The target is the toxin RelG from Flavisolibacter ginsenosidimutans, and the binder is a nanobody, each numbered sequentially along its chain.

Target sequence: MYKVFVSEKVENEVKKIPIQYAKKIVEKINLLSENPRPYGNNKLSGFDNLYRIRVGIYRIIYTIEDEILTVEVVKVDHRNSAYK

Starting binder sequence: QVQLQESGGGLVQAGGSLRLSCAASGGIINFGAIGWFRQAPGKEREFVAASRIISGSTYYADSVRGRFTISRDNAKNTVYLEMNSLKPEDTAVYYCAAKAFEGSSVYSASYYYFWGQGTQVTVSS

Every structure and every binding effect described here is computed; none has been measured.

The binder bearing G to P at position 32 and A to G at position 100 is predicted to engage the target far more tightly than the starting design does, so it becomes the parent. P32, in CDR1, only grazes the target's N30, where G32 had no steady contact. In CDR3, A100 packed against the target's V26; G100 instead makes a backbone H-bond to the target's N30. The binder's Y113 also gains an H-bond to E11, while its I28 and N30 lose contacts. Probably the absence of a side chain at 100 lets the backbone come close, though the two substitutions are not separated.

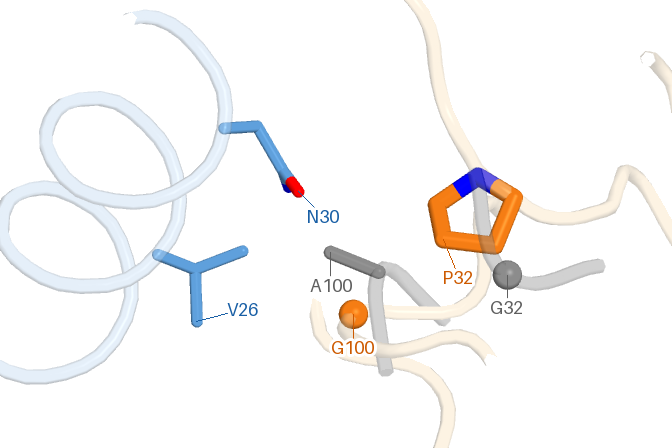
Close-up of A to G at position 100 and G to P at position 32, with the old side chains gray, the new ones orange and the target's V26 and N30 blue. The close-ups each come from a single predicted structure, whose polar contacts are dashed; some don't hold up in repeat predictions, and the text doesn't count them.

Against the parent, I to R at position 54 with G to F at position 103 is predicted to leave a better binder, and this candidate is carried forward. R54, in CDR2, lightly touches the target's M1, Y2 and S33, where I54 had no steady contact. F103, in CDR3, packs against F5 on a target strand, a spot G103 left empty. The binder's N30 also gains an H-bond to E34. The likeliest reason is the new aromatic contact, but R54 may contribute.

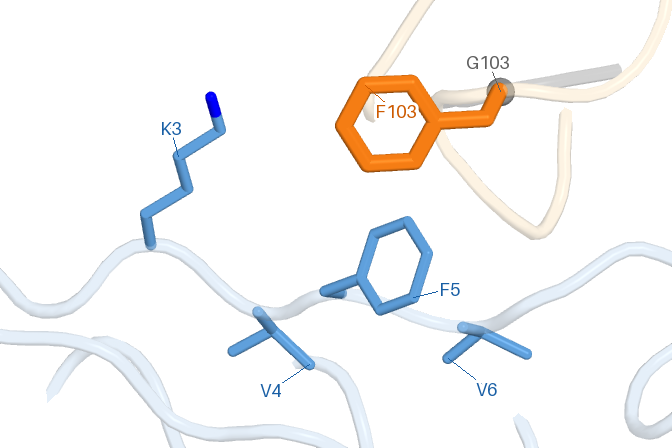
Close-up of G to F at position 103, with the target's K3, V4, F5 and V6.

Affinity for the target after F to M at position 31, G to N at position 100 and F to I at position 101: much reduced, by prediction. The parent stays. F31 merely brushed the target's N30, but G100 held its backbone H-bond there and F101 packed among V6, E11, V14, V26 and I29. The model finds no reliable pose for the new candidate, so its own contacts cannot be read. A plausible reason is that isoleucine fills the F101 pocket less well than an aromatic ring.

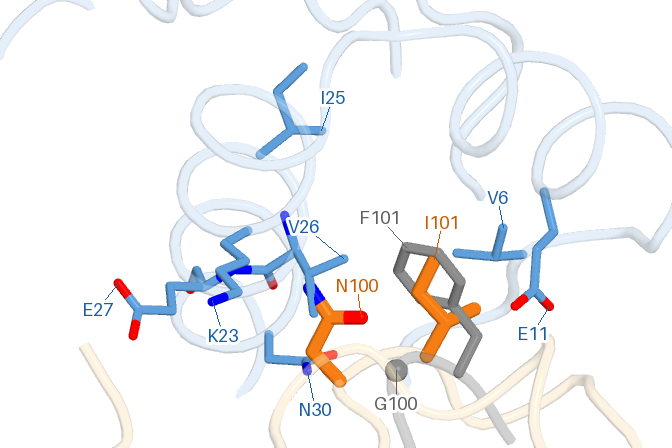
Close-up of F to I at position 101 and G to N at position 100, laid onto the earlier design's pose, with target residues including V6, E11, V26 and N30.

Next candidate, G to S at position 100, S to P at position 110 and Y to I at position 111: predicted affinity, a large loss. The parent is kept. All three substitutions fall in CDR3. In the parent, G100 bonds through its backbone to the target's N30, S110 H-bonds to K15, and Y111 packs on E11 and K15. None of these can be confirmed in the candidate, whose placement is uncertain. Proline and isoleucine side chains cannot H-bond to K15, which may be part of the cost.

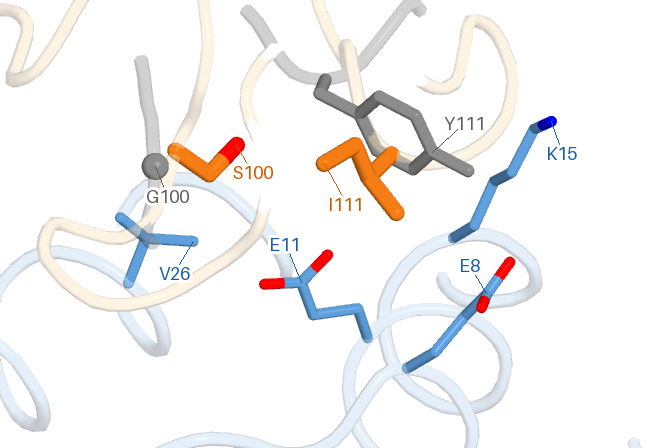
Close-up of Y to I at position 111 and G to S at position 100, with the target's E8, E11, K15 and V26.

Binding affinity following F to T at position 31, K to L at position 99 and Y to N at position 111 turns out higher in the predictions, and the candidate becomes the parent. T31 gives up only a faint touch on the target's N30, and position 99 has no steady contact before or after. At 111, packing on E11 and K15 gives way to an H-bond from N111 to K15. Elsewhere, P32 now packs on the target's N30, while Y113 no longer packs on K15. A small polar side chain may suit the charged K15, but the gain cannot be assigned to one substitution.

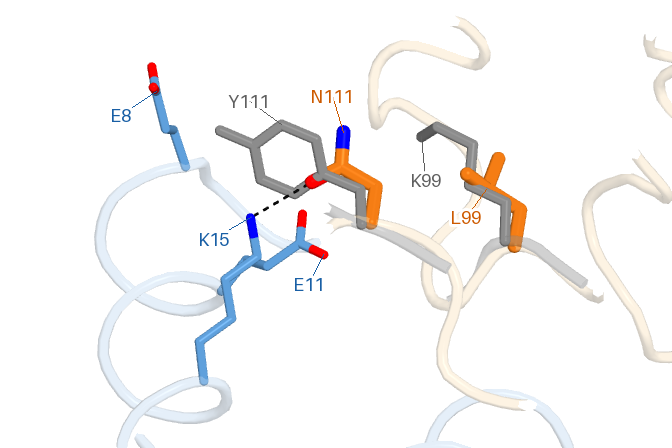
Close-up of Y to N at position 111 and K to L at position 99, with the target's E8, E11 and K15.

The binder bearing G to D at position 100, F to N at position 101 and N to I at position 111 is predicted to underperform the parent by a wide margin, and is set aside. At stake are the G100 backbone H-bond to the target's N30, the F101 packing and the N111 H-bond to K15. The model cannot place this candidate dependably. Putting polar asparagine where F101 sat among V6, V14, V26 and I29 is a likely problem.

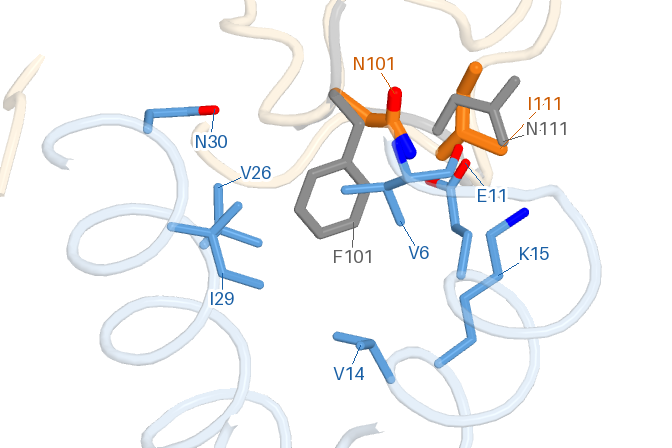
Close-up of F to N at position 101 and N to I at position 111, laid onto the earlier design's pose, with target residues including V6, E11, K15 and V26.

The candidate with I to Y at position 29 and Y to P at position 113 is predicted to engage the target less tightly than the parent does, so the parent remains. Y29, in CDR1, packs on the target's E34, which I29 only skimmed, and the binder's N30 now packs on L31. At 113, in CDR3, the tyrosine H-bonded to E11 and packed on V14, A22 and V26; P113 keeps only V26. Proline's small, ring-closed side chain has no hydroxyl to bond with E11, a probable reason for the loss.

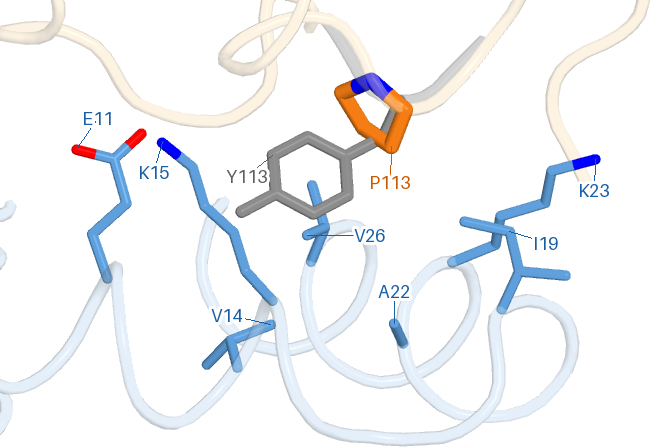
Close-up of Y to P at position 113, with target residues including E11, V14, A22 and V26.

Against the parent, I to G at position 29 together with N to S at position 111 is predicted to leave a far poorer binder. The parent is unchanged. G29 loses the slight touch on the target's E34, and S111 H-bonds to E11 where N111 bonded to K15. One H-bond is exchanged for another, so these contacts do not explain so large a drop.

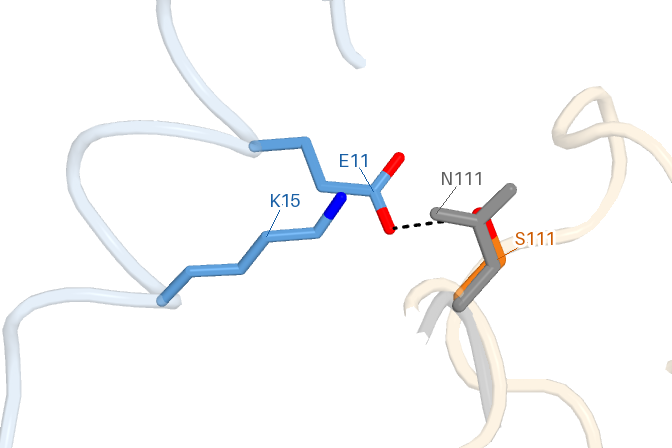
Close-up of N to S at position 111, with the target's E11 and K15.

Affinity for the target after F to R at position 103 and N to F at position 111: reduced, according to the model. The parent stands. F103 packed on the target's K3 and F5; R103 keeps F5 but not K3. F111 trades the H-bond to K15 for packing on E11 and K15. Placing a positive arginine near the positive K3 is a likely drawback, though the change at 111 may share the blame.

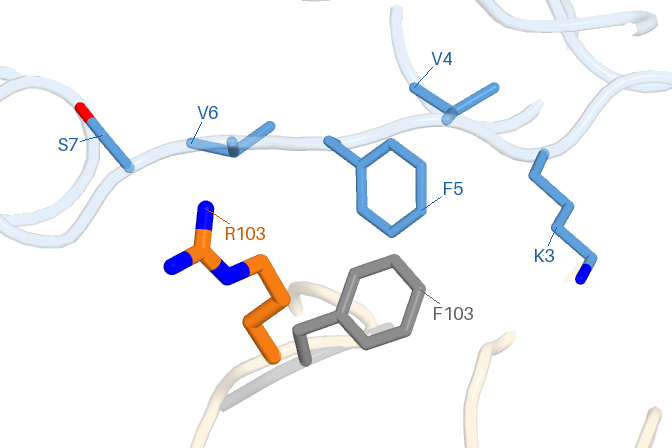
Close-up of F to R at position 103, with target residues including K3, F5 and V6.

Then comes R to W at position 54, F to W at position 101 and Y to V at position 113: predicted affinity, a large loss. The parent is retained. R54 made only light contact with the target's M1 and Y2, while F101 and Y113 fill much of the hydrophobic site. With no dependable pose, the fate of W54 and W101 is unknown. Valine cannot replace the Y113 H-bond to E11, which offers a partial reason.

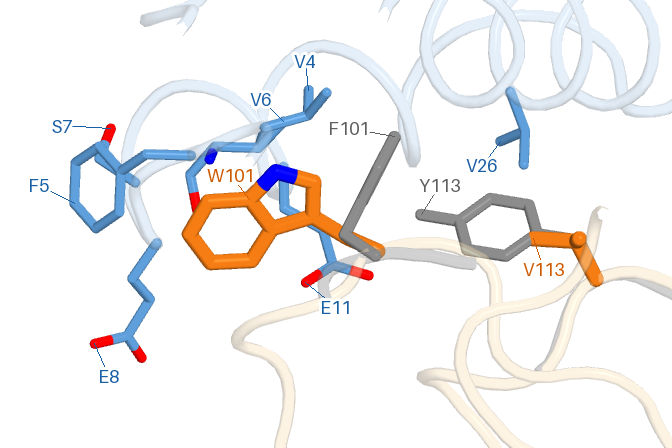
Close-up of F to W at position 101 and Y to V at position 113, laid onto the earlier design's pose, with target residues including V6, E11 and V26.

Binding affinity following G to L at position 100 and F to V at position 101 turns out much lower in the predictions, and the parent holds. G100's backbone bonds to the target's N30, and F101 packs on V6, E11, V14, V26 and I29. Neither contact can be confirmed now. Leucine adds bulk where the backbone sits close, and valine is smaller than phenylalanine; either may hurt.

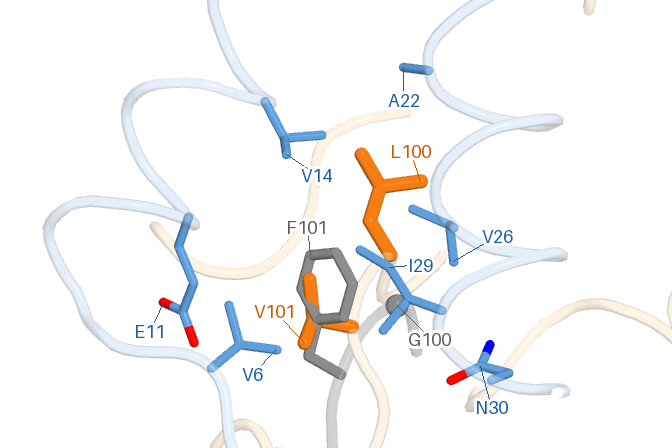
Close-up of F to V at position 101 and G to L at position 100, with target residues including V6, V14, V26 and N30.

The binder bearing F to D at position 101 and E to H at position 102 is predicted to fall far short of the parent, which is kept. E102 only brushed the target's V4, so less seems at risk there than at 101. No trustworthy pose emerges. A negative charge fits poorly among V6, V14, V26 and I29, and next to the target's negative E11.

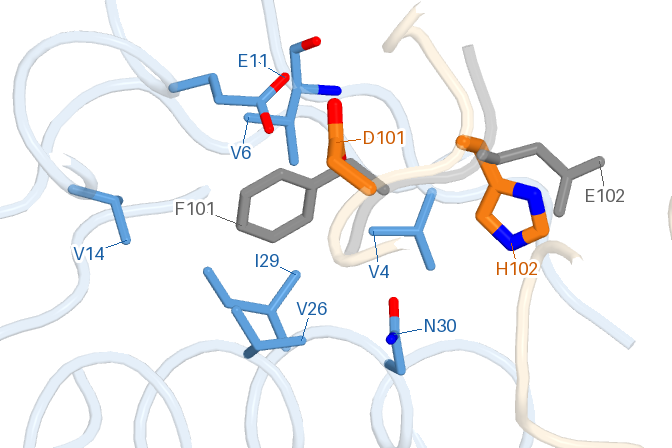
Close-up of F to D at position 101 and E to H at position 102, laid onto the earlier design's pose, with target residues including V4, V6, E11 and V26.

The candidate carrying F to S at position 103 and N to D at position 111 is predicted to engage the target far less tightly than the parent does, and is dropped. S103 H-bonds to E11 and to the backbone of V6, but the packing on the target's K3 and F5 is gone. D111 forms a salt bridge with K15, while S110 loses its H-bond to K15 and Y113 its H-bond to E11, though Y113 now also packs on I19. The new polar contacts apparently do not repay the lost ones.

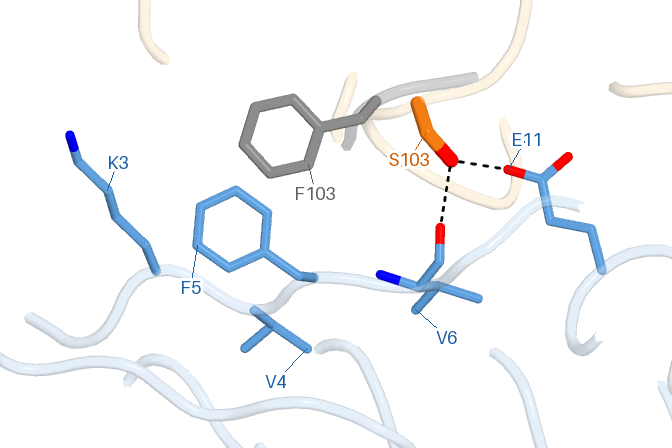
Close-up of F to S at position 103, with the target's K3, V4, F5, V6 and E11.

Against the parent, S to T at position 110 with Y to R at position 113 is predicted to leave a far poorer binder, so nothing is carried forward. S110 H-bonded to the target's K15, and Y113 combined its H-bond to E11 with packing on V14, A22 and V26. The candidate has no dependable pose. A charged arginine in that largely hydrophobic setting is the likelier fault, but threonine is not cleared.

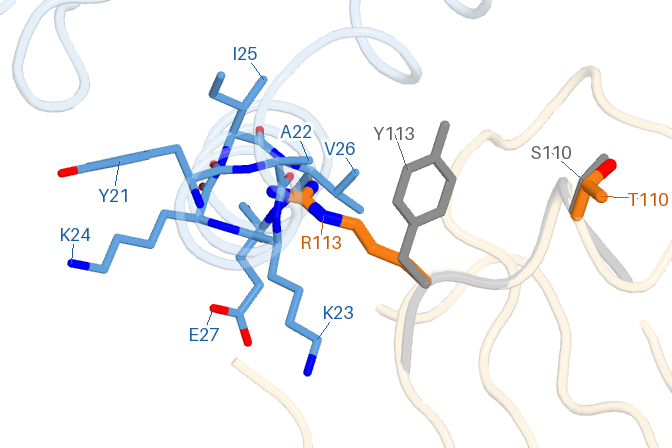
Close-up of Y to R at position 113 and S to T at position 110, laid onto the earlier design's pose, with target residues including A22, K23 and V26.

Affinity for the target after R to Y at position 54, E to P at position 102 and Y to G at position 113: much reduced, again by prediction. The parent remains. R54 and E102 made only marginal contacts, with the target's M1 and Y2 and with V4. Y113 did far more, and glycine has no side chain to do any of it, a probable cause even though the pose is unreliable.

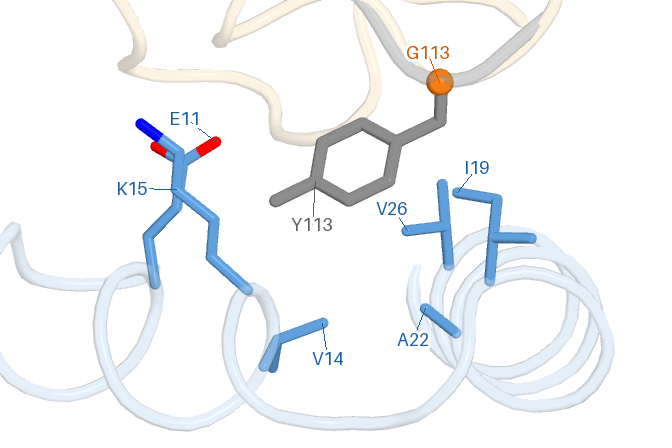
Close-up of Y to G at position 113, laid onto the earlier design's pose, with target residues including E11, V14, A22 and V26.

Next, G to A at position 100 and N to D at position 111: predicted affinity, a loss. The parent stays. A100 packs on the target's V26 again, without the backbone H-bond to N30, and D111 only skims K15. The whole pose shifts: F101 leaves V6 and I29, and P32 leaves N30, though V2 now packs on E27 and R54 H-bonds to the backbone of V4. Even one methyl group at 100 may be enough to push the backbone away.

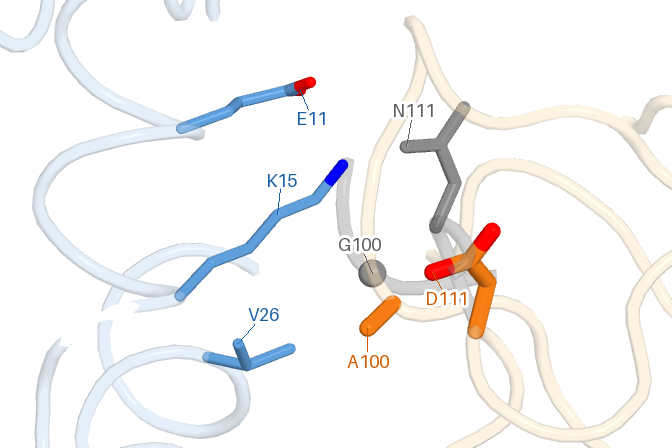
Close-up of G to A at position 100 and N to D at position 111, with the target's E11, K15 and V26.

Binding affinity following F to W at position 101 and F to T at position 103 turns out much lower in the predictions, and the parent is not replaced. W101 still packs on the target's V6, E11, V14, V26 and I29. T103 H-bonds to the backbone of V6 but loses the packing on K3 and F5, P32 loses N30, and Y113 loses its H-bond to E11. The missing aromatic ring at 103 is a reasonable suspect, though W101 is not exonerated.

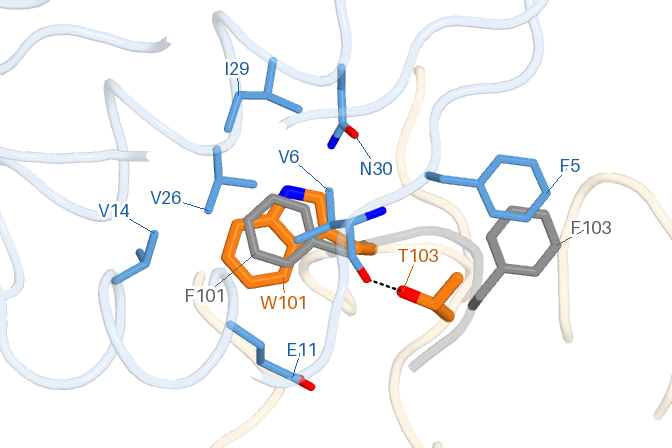
Close-up of F to W at position 101 and F to T at position 103, with target residues including F5, V6, E11 and V26.

The overall best is therefore the candidate that brought in T31, L99 and N111, on top of P32, R54, G100 and F103. It is predicted to bind far better than the starting design.

Final binder sequence: QVQLQESGGGLVQAGGSLRLSCAASGGIINTPAIGWFRQAPGKEREFVAASRIRSGSTYYADSVRGRFTISRDNAKNTVYLEMNSLKPEDTAVYYCAALGFEFSSVYSASNYYFWGQGTQVTVSS

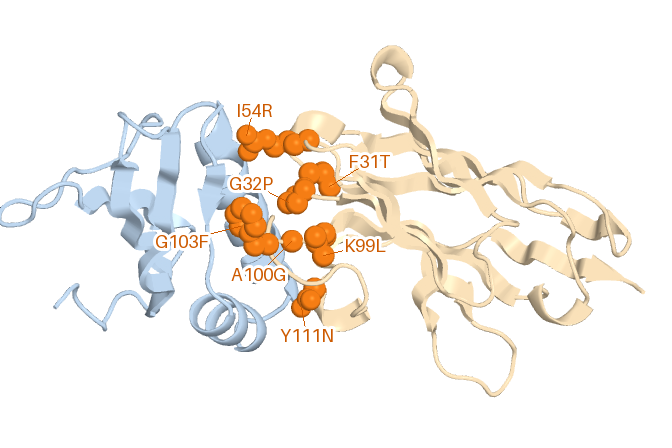
The whole final complex, with the target pale blue, the binder pale orange and the side chains that differ from the start shown as orange spheres.

What does this target want from a binder? The predictions favor a CDR3 that presents aromatic side chains to a hydrophobic helical site with charged residues at its rim. Position 101 carries the center: keep phenylalanine there, and avoid small, polar or negative replacements. Tryptophan can make the same contacts, but it has only been tried alongside other changes. Position 113 wants tyrosine, which pairs hydrophobic packing with an H-bond to the target's E11; proline, valine, arginine and glycine all appear in weaker candidates. Position 103 favors phenylalanine against K3 and F5, over arginine, serine or threonine.

Position 100 favors glycine, whose backbone reaches the target's N30; every larger residue tried there sits in a weaker candidate. Near K15, S110 and N111 supply H-bonds, and asparagine at 111 is the best choice so far, although a negative charge there has not helped. P32 supports the site by packing on N30. Since substitutions always arrived together, these remain preferences of the model, not isolated effects.